User: The target is an archaeal polymerase beta nucleotidyltransferase domain-containing protein.

Target sequence: MNKEKIEQDLEFLKSDEKVLSILVFGSTVKGNTNEKSDIDICIVAPEKKPWKVLKKIYSNVNTEKKNYDVHTFEELSLRLKHRVMENHTPIWIRNKRKLEEYFYKYRKLWQDQAKARGVA

Starting nanobody, numbered sequentially along the chain: EVQLVESGGGLVQPGGSLRLSCAASGFTFSSNYMHWVRQAPGKGLEWIGRIRTDGSTSYAPSLKSLVTISRDNSKNTLYLQMNSLRAEDTATYYCVRPSWDPNGKVIFHWGQGTTVTVSS

The two are predicted to dock like this:
Amino acid sequence: MNKEKIEQDLEFLKSDEKVLSILVFGSTVKGNTNEKSDIDICIVAPEKKPWKVLKKIYSNVNTEKKNYDVHTFEELSLRLKHRVMENHTPIWIRNKRKLEEYFYKYRKLWQDQAKARGVA
Amino acid sequence: EVQLVESGGGLVQPGGSLRLSCAASGFTFSSNYMHWVRQAPGKGLEWIGRIRTDGSTSYAPSLKSLVTISRDNSKNTLYLQMNSLRAEDTATYYCVRPSWDPNGKVIFHWGQGTTVTVSS
């Protein structure tokens, strides 16, 4: 995985003030890298609809050619949100404090739901 | 010429199930990611999910337990299975194909849509 190339390819997102961060997740969590695997990219953009984010990315990057699998954080299940928050490689973060405040909400939801089910 | 034709829409009772189809022609279907998007009357576009060339899928969080996207590359057909339908699922459903020309400019190919009405 080439973090600098990913950052360059997605640099246009930095000018969108609604985008908080660009993260890579998935294969880096287990340390298993597969040359045939797509690169799982998570865009954190709380105030944008998922299709608007995807459309903007497709208009600027051929994600099929680059093997980028782009997700918005907001579209993820709480379980996958938690996994991404705990295990990711940051490509770019607009404001670390703002991102941490946003993530705190979902970490609390995860903890509360785990306690309610008796699974910690 | 790229053509996408949705079918399978209609009137269904709440709690029911429906499978939509998208017949594709004019491109190598098996080499392309495909998306489902819907638009409720008077509302904006809502992304449902995507299926990749290897059959892996991603879904909007609000819909992930209710929908399944699949493809049959031998029939050049994309499917959307919807279960436990609710009144808020009333919408026109579109299949969408992003593609990139040699200059990297994206073109979105849309079907004309198929209408699902969920009503008792």

Expert: All structures and effects described here are computed predictions, judged at the binding interface, rather than measurements.

User: Tell me plainly whether p.Ser31Asp in CDR1 helps or harms binding.

Expert: Neither, really, in the prediction. Binder Ser31 only grazes target Glu64, and aspartate finds no lasting partner. The starting sequence remains the working design.

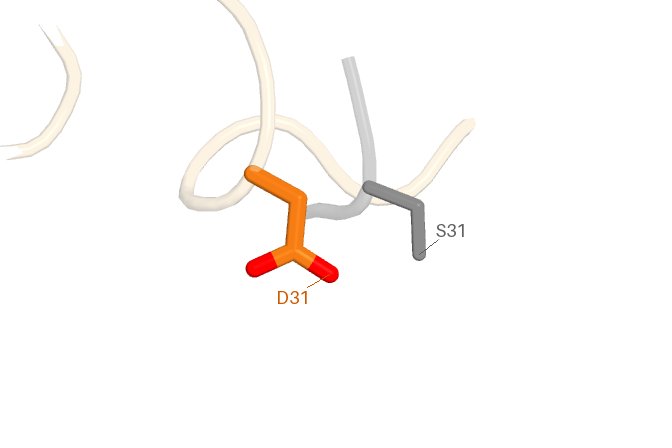
Close-up of p.Ser31Asp, with the old side chain gray and the new one orange; target residues, blue when shown, are too distant here. Each close-up shows one of several predicted models, with close polar atoms joined by dashes; the text counts only contacts that most of the models share.

User: Would p.Tyr33His in CDR1 hurt how this binder sticks?

Expert: No, it should help, actually, and it enters the working design. Tyrosine hydrogen-bonds to target Asp38 and Glu64, whereas the smaller histidine only brushes Asp38 and Asp69. However, binder Trp47 now rests against target Pro50, and binder Ser58 hydrogen-bonds to target Glu75. Those gains may outweigh the local loss.

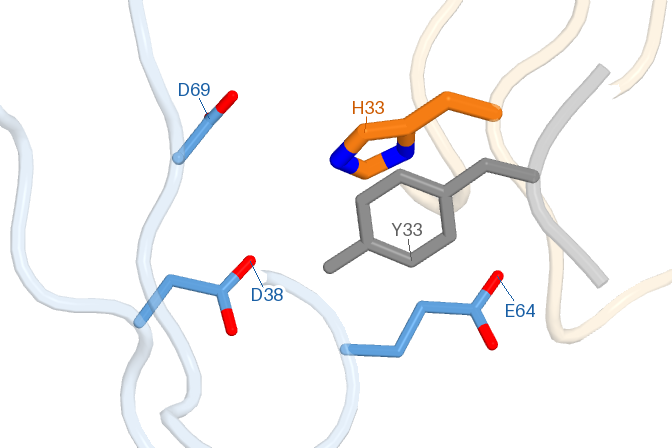
The p.Tyr33His swap beside target Asp38, Glu64 and Asp69.

User: Does p.Phe108Asp in CDR3 bring stronger binding than the working design's?

Expert: No, predicted binding weakens sharply, so Phe108 stays. Its ring lies against target Trp51, Lys55 and Tyr58, while the aspartate variant cannot be placed reliably. A small charged group probably suits this largely aromatic surface poorly.

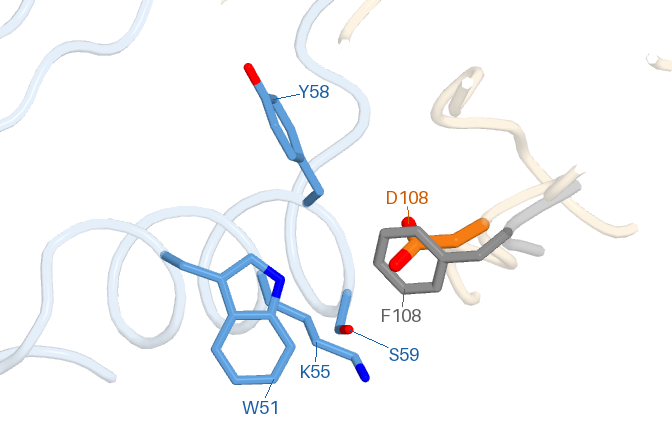
The p.Phe108Asp swap with target Trp51, Lys55, Tyr58 and Ser59.

User: Does p.Trp100Tyr in CDR3 favour binding or disfavour it?

Expert: The model says it disfavours it, so Trp100 is kept. Tryptophan hydrogen-bonds to the target backbone at Tyr58 and Val61 and presses against Tyr58, Asn62 and Glu64. Tyrosine bonds to target Val61 and Thr63 but leaves Tyr58. That loss may explain the drop, even though binder His35 gains a hydrogen bond to Tyr58.

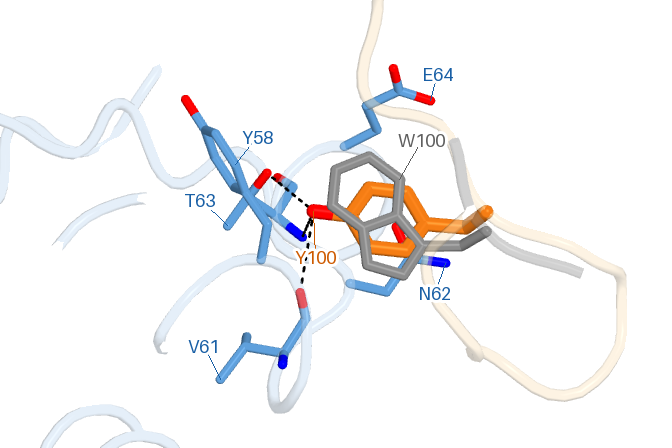
The p.Trp100Tyr swap with target Tyr58 and Val61 through Glu64.

User: Should p.His35Phe in CDR1 be considered a downgrade?

Expert: Yes, a large predicted downgrade, and it is dropped. Histidine nestles against target Trp51 and Tyr58; with phenylalanine, no dependable complex emerges. The site may need a smaller or more polar ring.

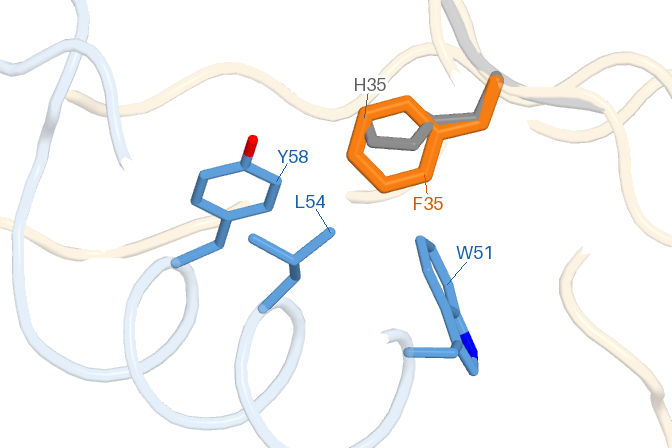
The p.His35Phe variant laid onto the earlier pose, with target Trp51, Leu54 and Tyr58.

User: Does the next step, p.Gly104Asp in CDR3, help or harm?

Expert: It is predicted to help, and joins the working design. Glycine has no stable contact, but aspartate leans on target Asn62, hydrogen-bonds to it and forms a salt bridge with target Lys65. A short acidic side chain seems well matched to that amide and positive charge. Binder Arg50 also gains a hydrogen bond to target Tyr58.

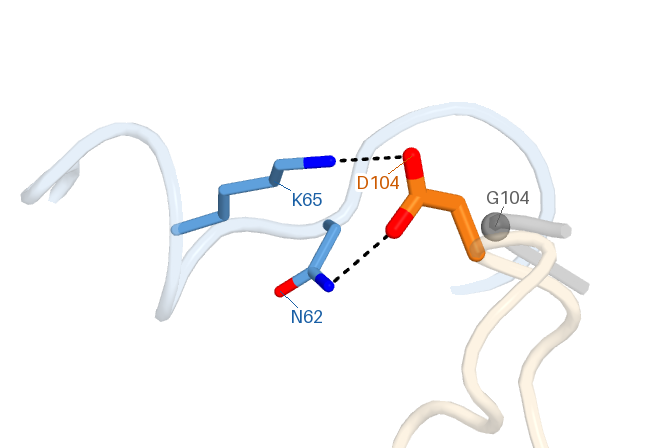
The p.Gly104Asp swap beside target Asn62 and Lys65.

User: Would p.Tyr59His in CDR2 hurt the binder's grip?

Expert: No, no real effect is expected, and Tyr59 stays. Either ring merely skims target Glu75, so there is apparently little to gain or lose.

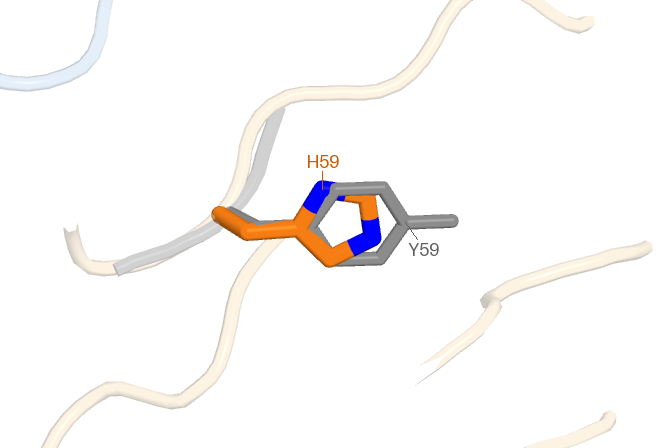
The p.Tyr59His swap, with no target residue near enough to draw.

User: Does p.Trp100Thr make binding stronger?

Expert: No, modelled binding is far weaker, and the swap is discarded. The variant has no trustworthy placement. Threonine is probably too short to reproduce tryptophan's reach across target Tyr58, Asn62 and Glu64.

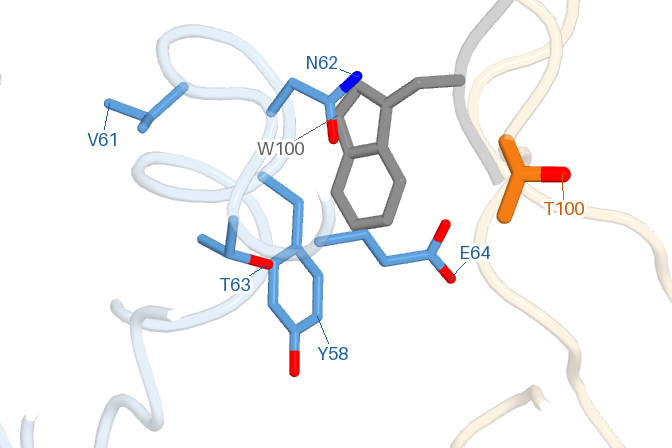
The p.Trp100Thr variant laid onto the earlier pose, with target Tyr58 and Val61 through Glu64.

User: Is binding favoured or disfavoured by p.Val106Trp in CDR3?

Expert: Strongly disfavoured in the prediction, so Val106 stays. Valine fits against target Tyr58 and Ser59, whereas tryptophan leaves the binding arrangement uncertain. Its bulky double ring may crowd this part of the target helix.

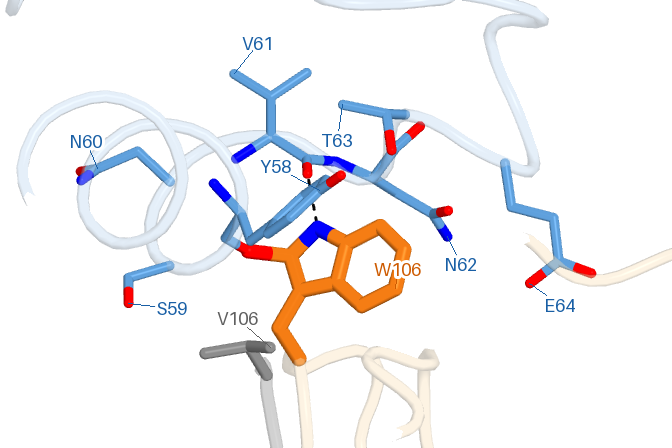
The p.Val106Trp swap along the target stretch from Tyr58 to Glu64.

User: Would p.His35Ile count as a downgrade from the working design?

Expert: Yes, a severe one as computed, so His35 is retained. Isoleucine still meets target Trp51 but loses Tyr58. Binder Arg50 also loses its hydrogen bond to that tyrosine, and binder Arg52 its packing against target Asp69. Together with phenylalanine, this suggests that hydrophobic bulk cannot replace histidine's compact polar ring.

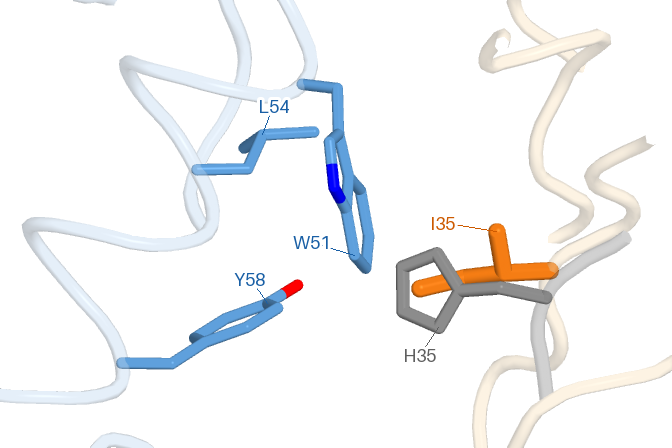
The p.His35Ile swap with target Trp51, Leu54 and Tyr58.

User: Plainly, does p.Trp100Ser help or harm?

Expert: It harms predicted binding greatly and is set aside. The model cannot settle on a complex. Like threonine, serine offers a hydroxyl but no broad ring, which presumably costs the packing against target Tyr58.

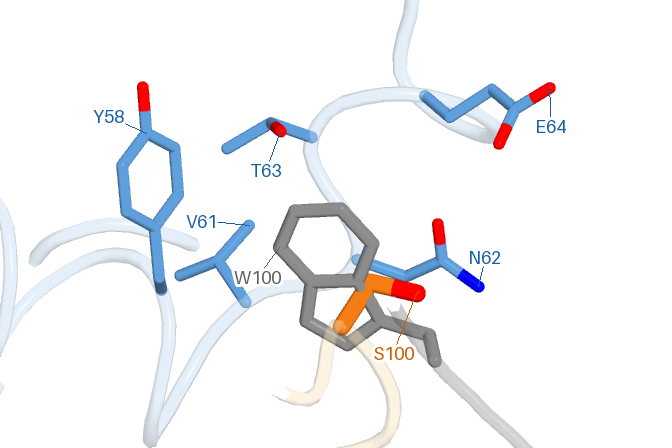
The p.Trp100Ser swap with target Tyr58 and Val61 through Glu64.

User: Would p.Asp104Pro hurt how the binder holds on?

Expert: Yes, it is predicted to hurt badly, so Asp104 stays. No reliable arrangement is found, and proline cannot supply aspartate's polar links to target Asn62 and Lys65. Since glycine manages without those links, proline's rigid backbone may also distort the loop.

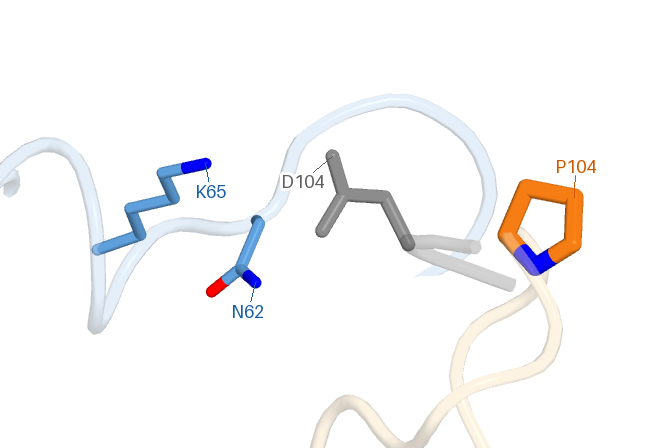
The p.Asp104Pro swap beside target Asn62 and Lys65.

User: Does p.Ser31Tyr bring about stronger binding?

Expert: No, computed binding roughly matches the working design, which keeps Ser31. Serine's faint touch on target Glu64 gives way to no persistent contact. As with aspartate, the side chain seems to lie outside the useful interface.

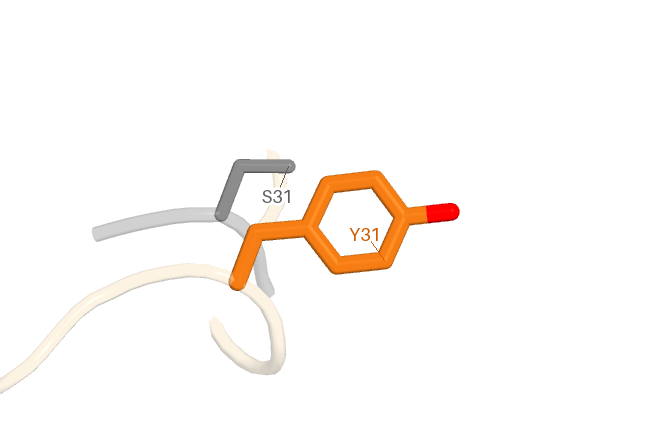
The p.Ser31Tyr swap, with no target residue within drawing distance.

User: Does p.Val106Ala favour binding or disfavour it?

Expert: Neither, the prediction suggests, so Val106 remains. Alanine keeps the contact with target Ser59 and gives up Tyr58, while binder Val37 gains packing against target Trp51. This position appears to tolerate shrinking much better than added bulk.

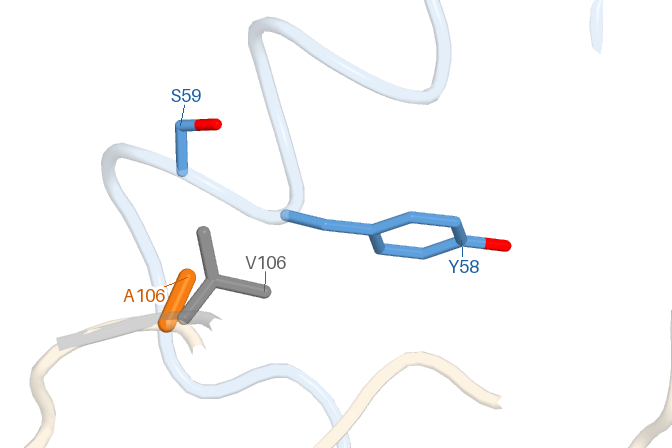
The p.Val106Ala swap beside target Tyr58 and Ser59.

User: Is the step to p.Asn32Arg in CDR1 a downgrade?

Expert: No, essentially a lateral move in the model, and it is not adopted. Asparagine hardly reaches target Glu64, while arginine lies against it and forms a salt bridge. Binder Pro61 also picks up target Glu74, but binder Arg50 loses its hydrogen bond to target Tyr58. The gains and loss may cancel.

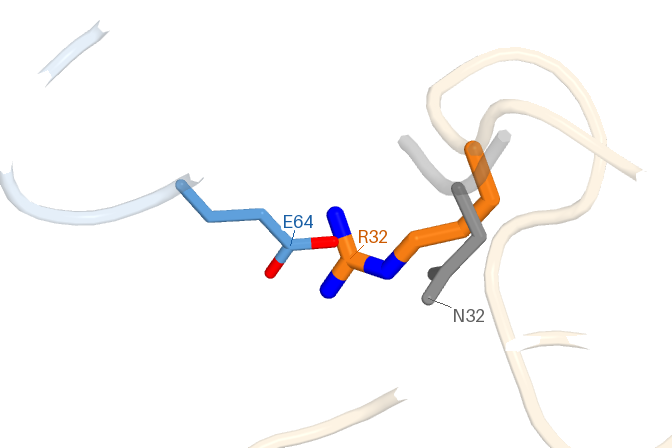
The p.Asn32Arg swap beside target Glu64.

User: Tell me whether p.Asn32Lys helps or harms.

Expert: It helps, as modelled, and is carried forward. Lysine replaces asparagine's glancing contact with packing and a salt bridge to target Glu64, and binder Arg50 again loses its bond to target Tyr58. Arginine does all that too, so the bridge alone cannot explain the gain. The difference may be that binder Arg97 now also pairs with Glu64.

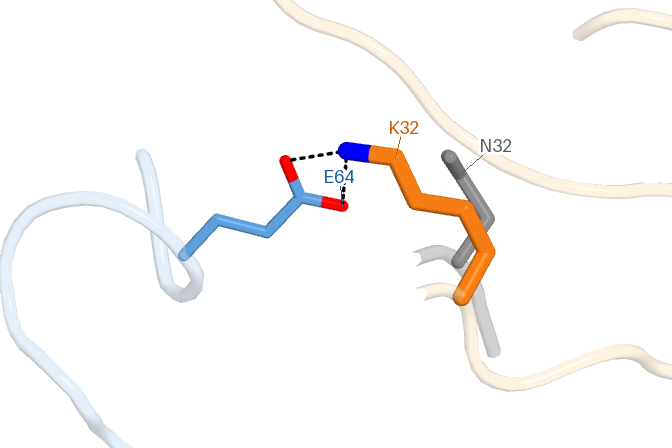
The p.Asn32Lys swap beside target Glu64.

User: Would p.Pro102Glu in CDR3 hurt binding?

Expert: No, the prediction shows little change, and Pro102 stays. Neither residue keeps in contact with the target, so the added charge apparently has no partner.

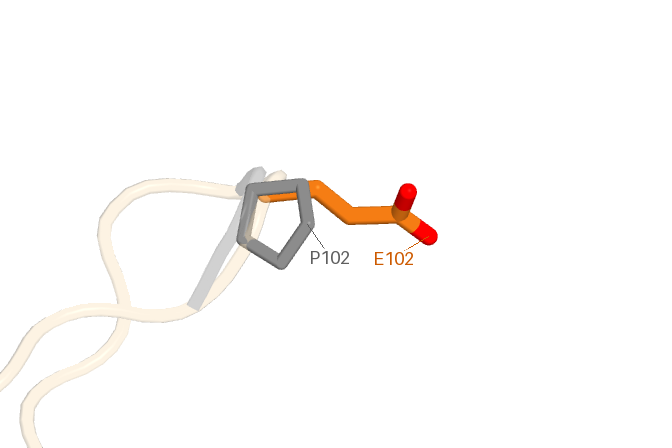
The p.Pro102Glu swap, with no target residue close enough to show.

User: Which design comes out best overall?

Expert: The one carrying p.Tyr33His, p.Gly104Asp and p.Asn32Lys. It is predicted to bind far better than the start, with a confidently modelled interface.

Its sequence: EVQLVESGGGLVQPGGSLRLSCAASGFTFSSKHMHWVRQAPGKGLEWIGRIRTDGSTSYAPSLKSLVTISRDNSKNTLYLQMNSLRAEDTATYYCVRPSWDPNDKVIFHWGQGTTVTVSS

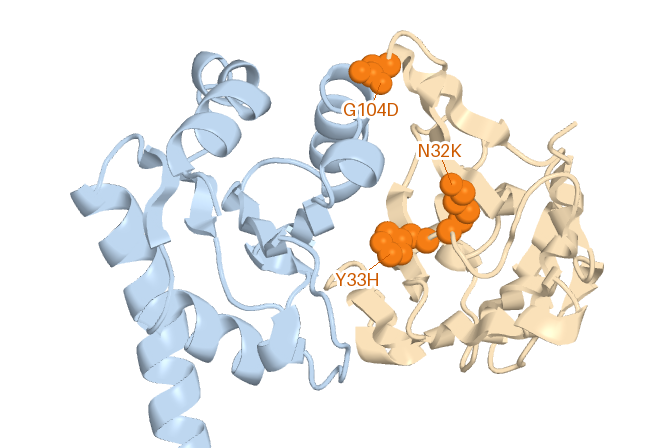
The whole final complex, target pale blue and binder pale orange, with side chains that differ from the start as orange spheres.

User: What does this target want from a binder?

Expert: The predictions favour rings around target Trp51 and Tyr58: a compact polar histidine at binder position 35, a broad tryptophan at 100 and a hydrophobic phenylalanine at 108. Binder Trp47 and Trp110 add framework packing, while binder Arg50 and Arg52 meet the target's acidic Asp69 and Glu75 patch, though no swap tests these.

Around that core, they favour aspartate at binder position 104 facing target Asn62 and Lys65, lysine at 32 facing target Glu64, and histidine over tyrosine at 33. Binder position 106 does best kept small, as valine or alanine, while the swaps at 31, 59 and 102 matter little.

They argue against shrinking binder Trp100, or placing aspartate at 108, phenylalanine or isoleucine at 35, tryptophan at 106 or proline at 104.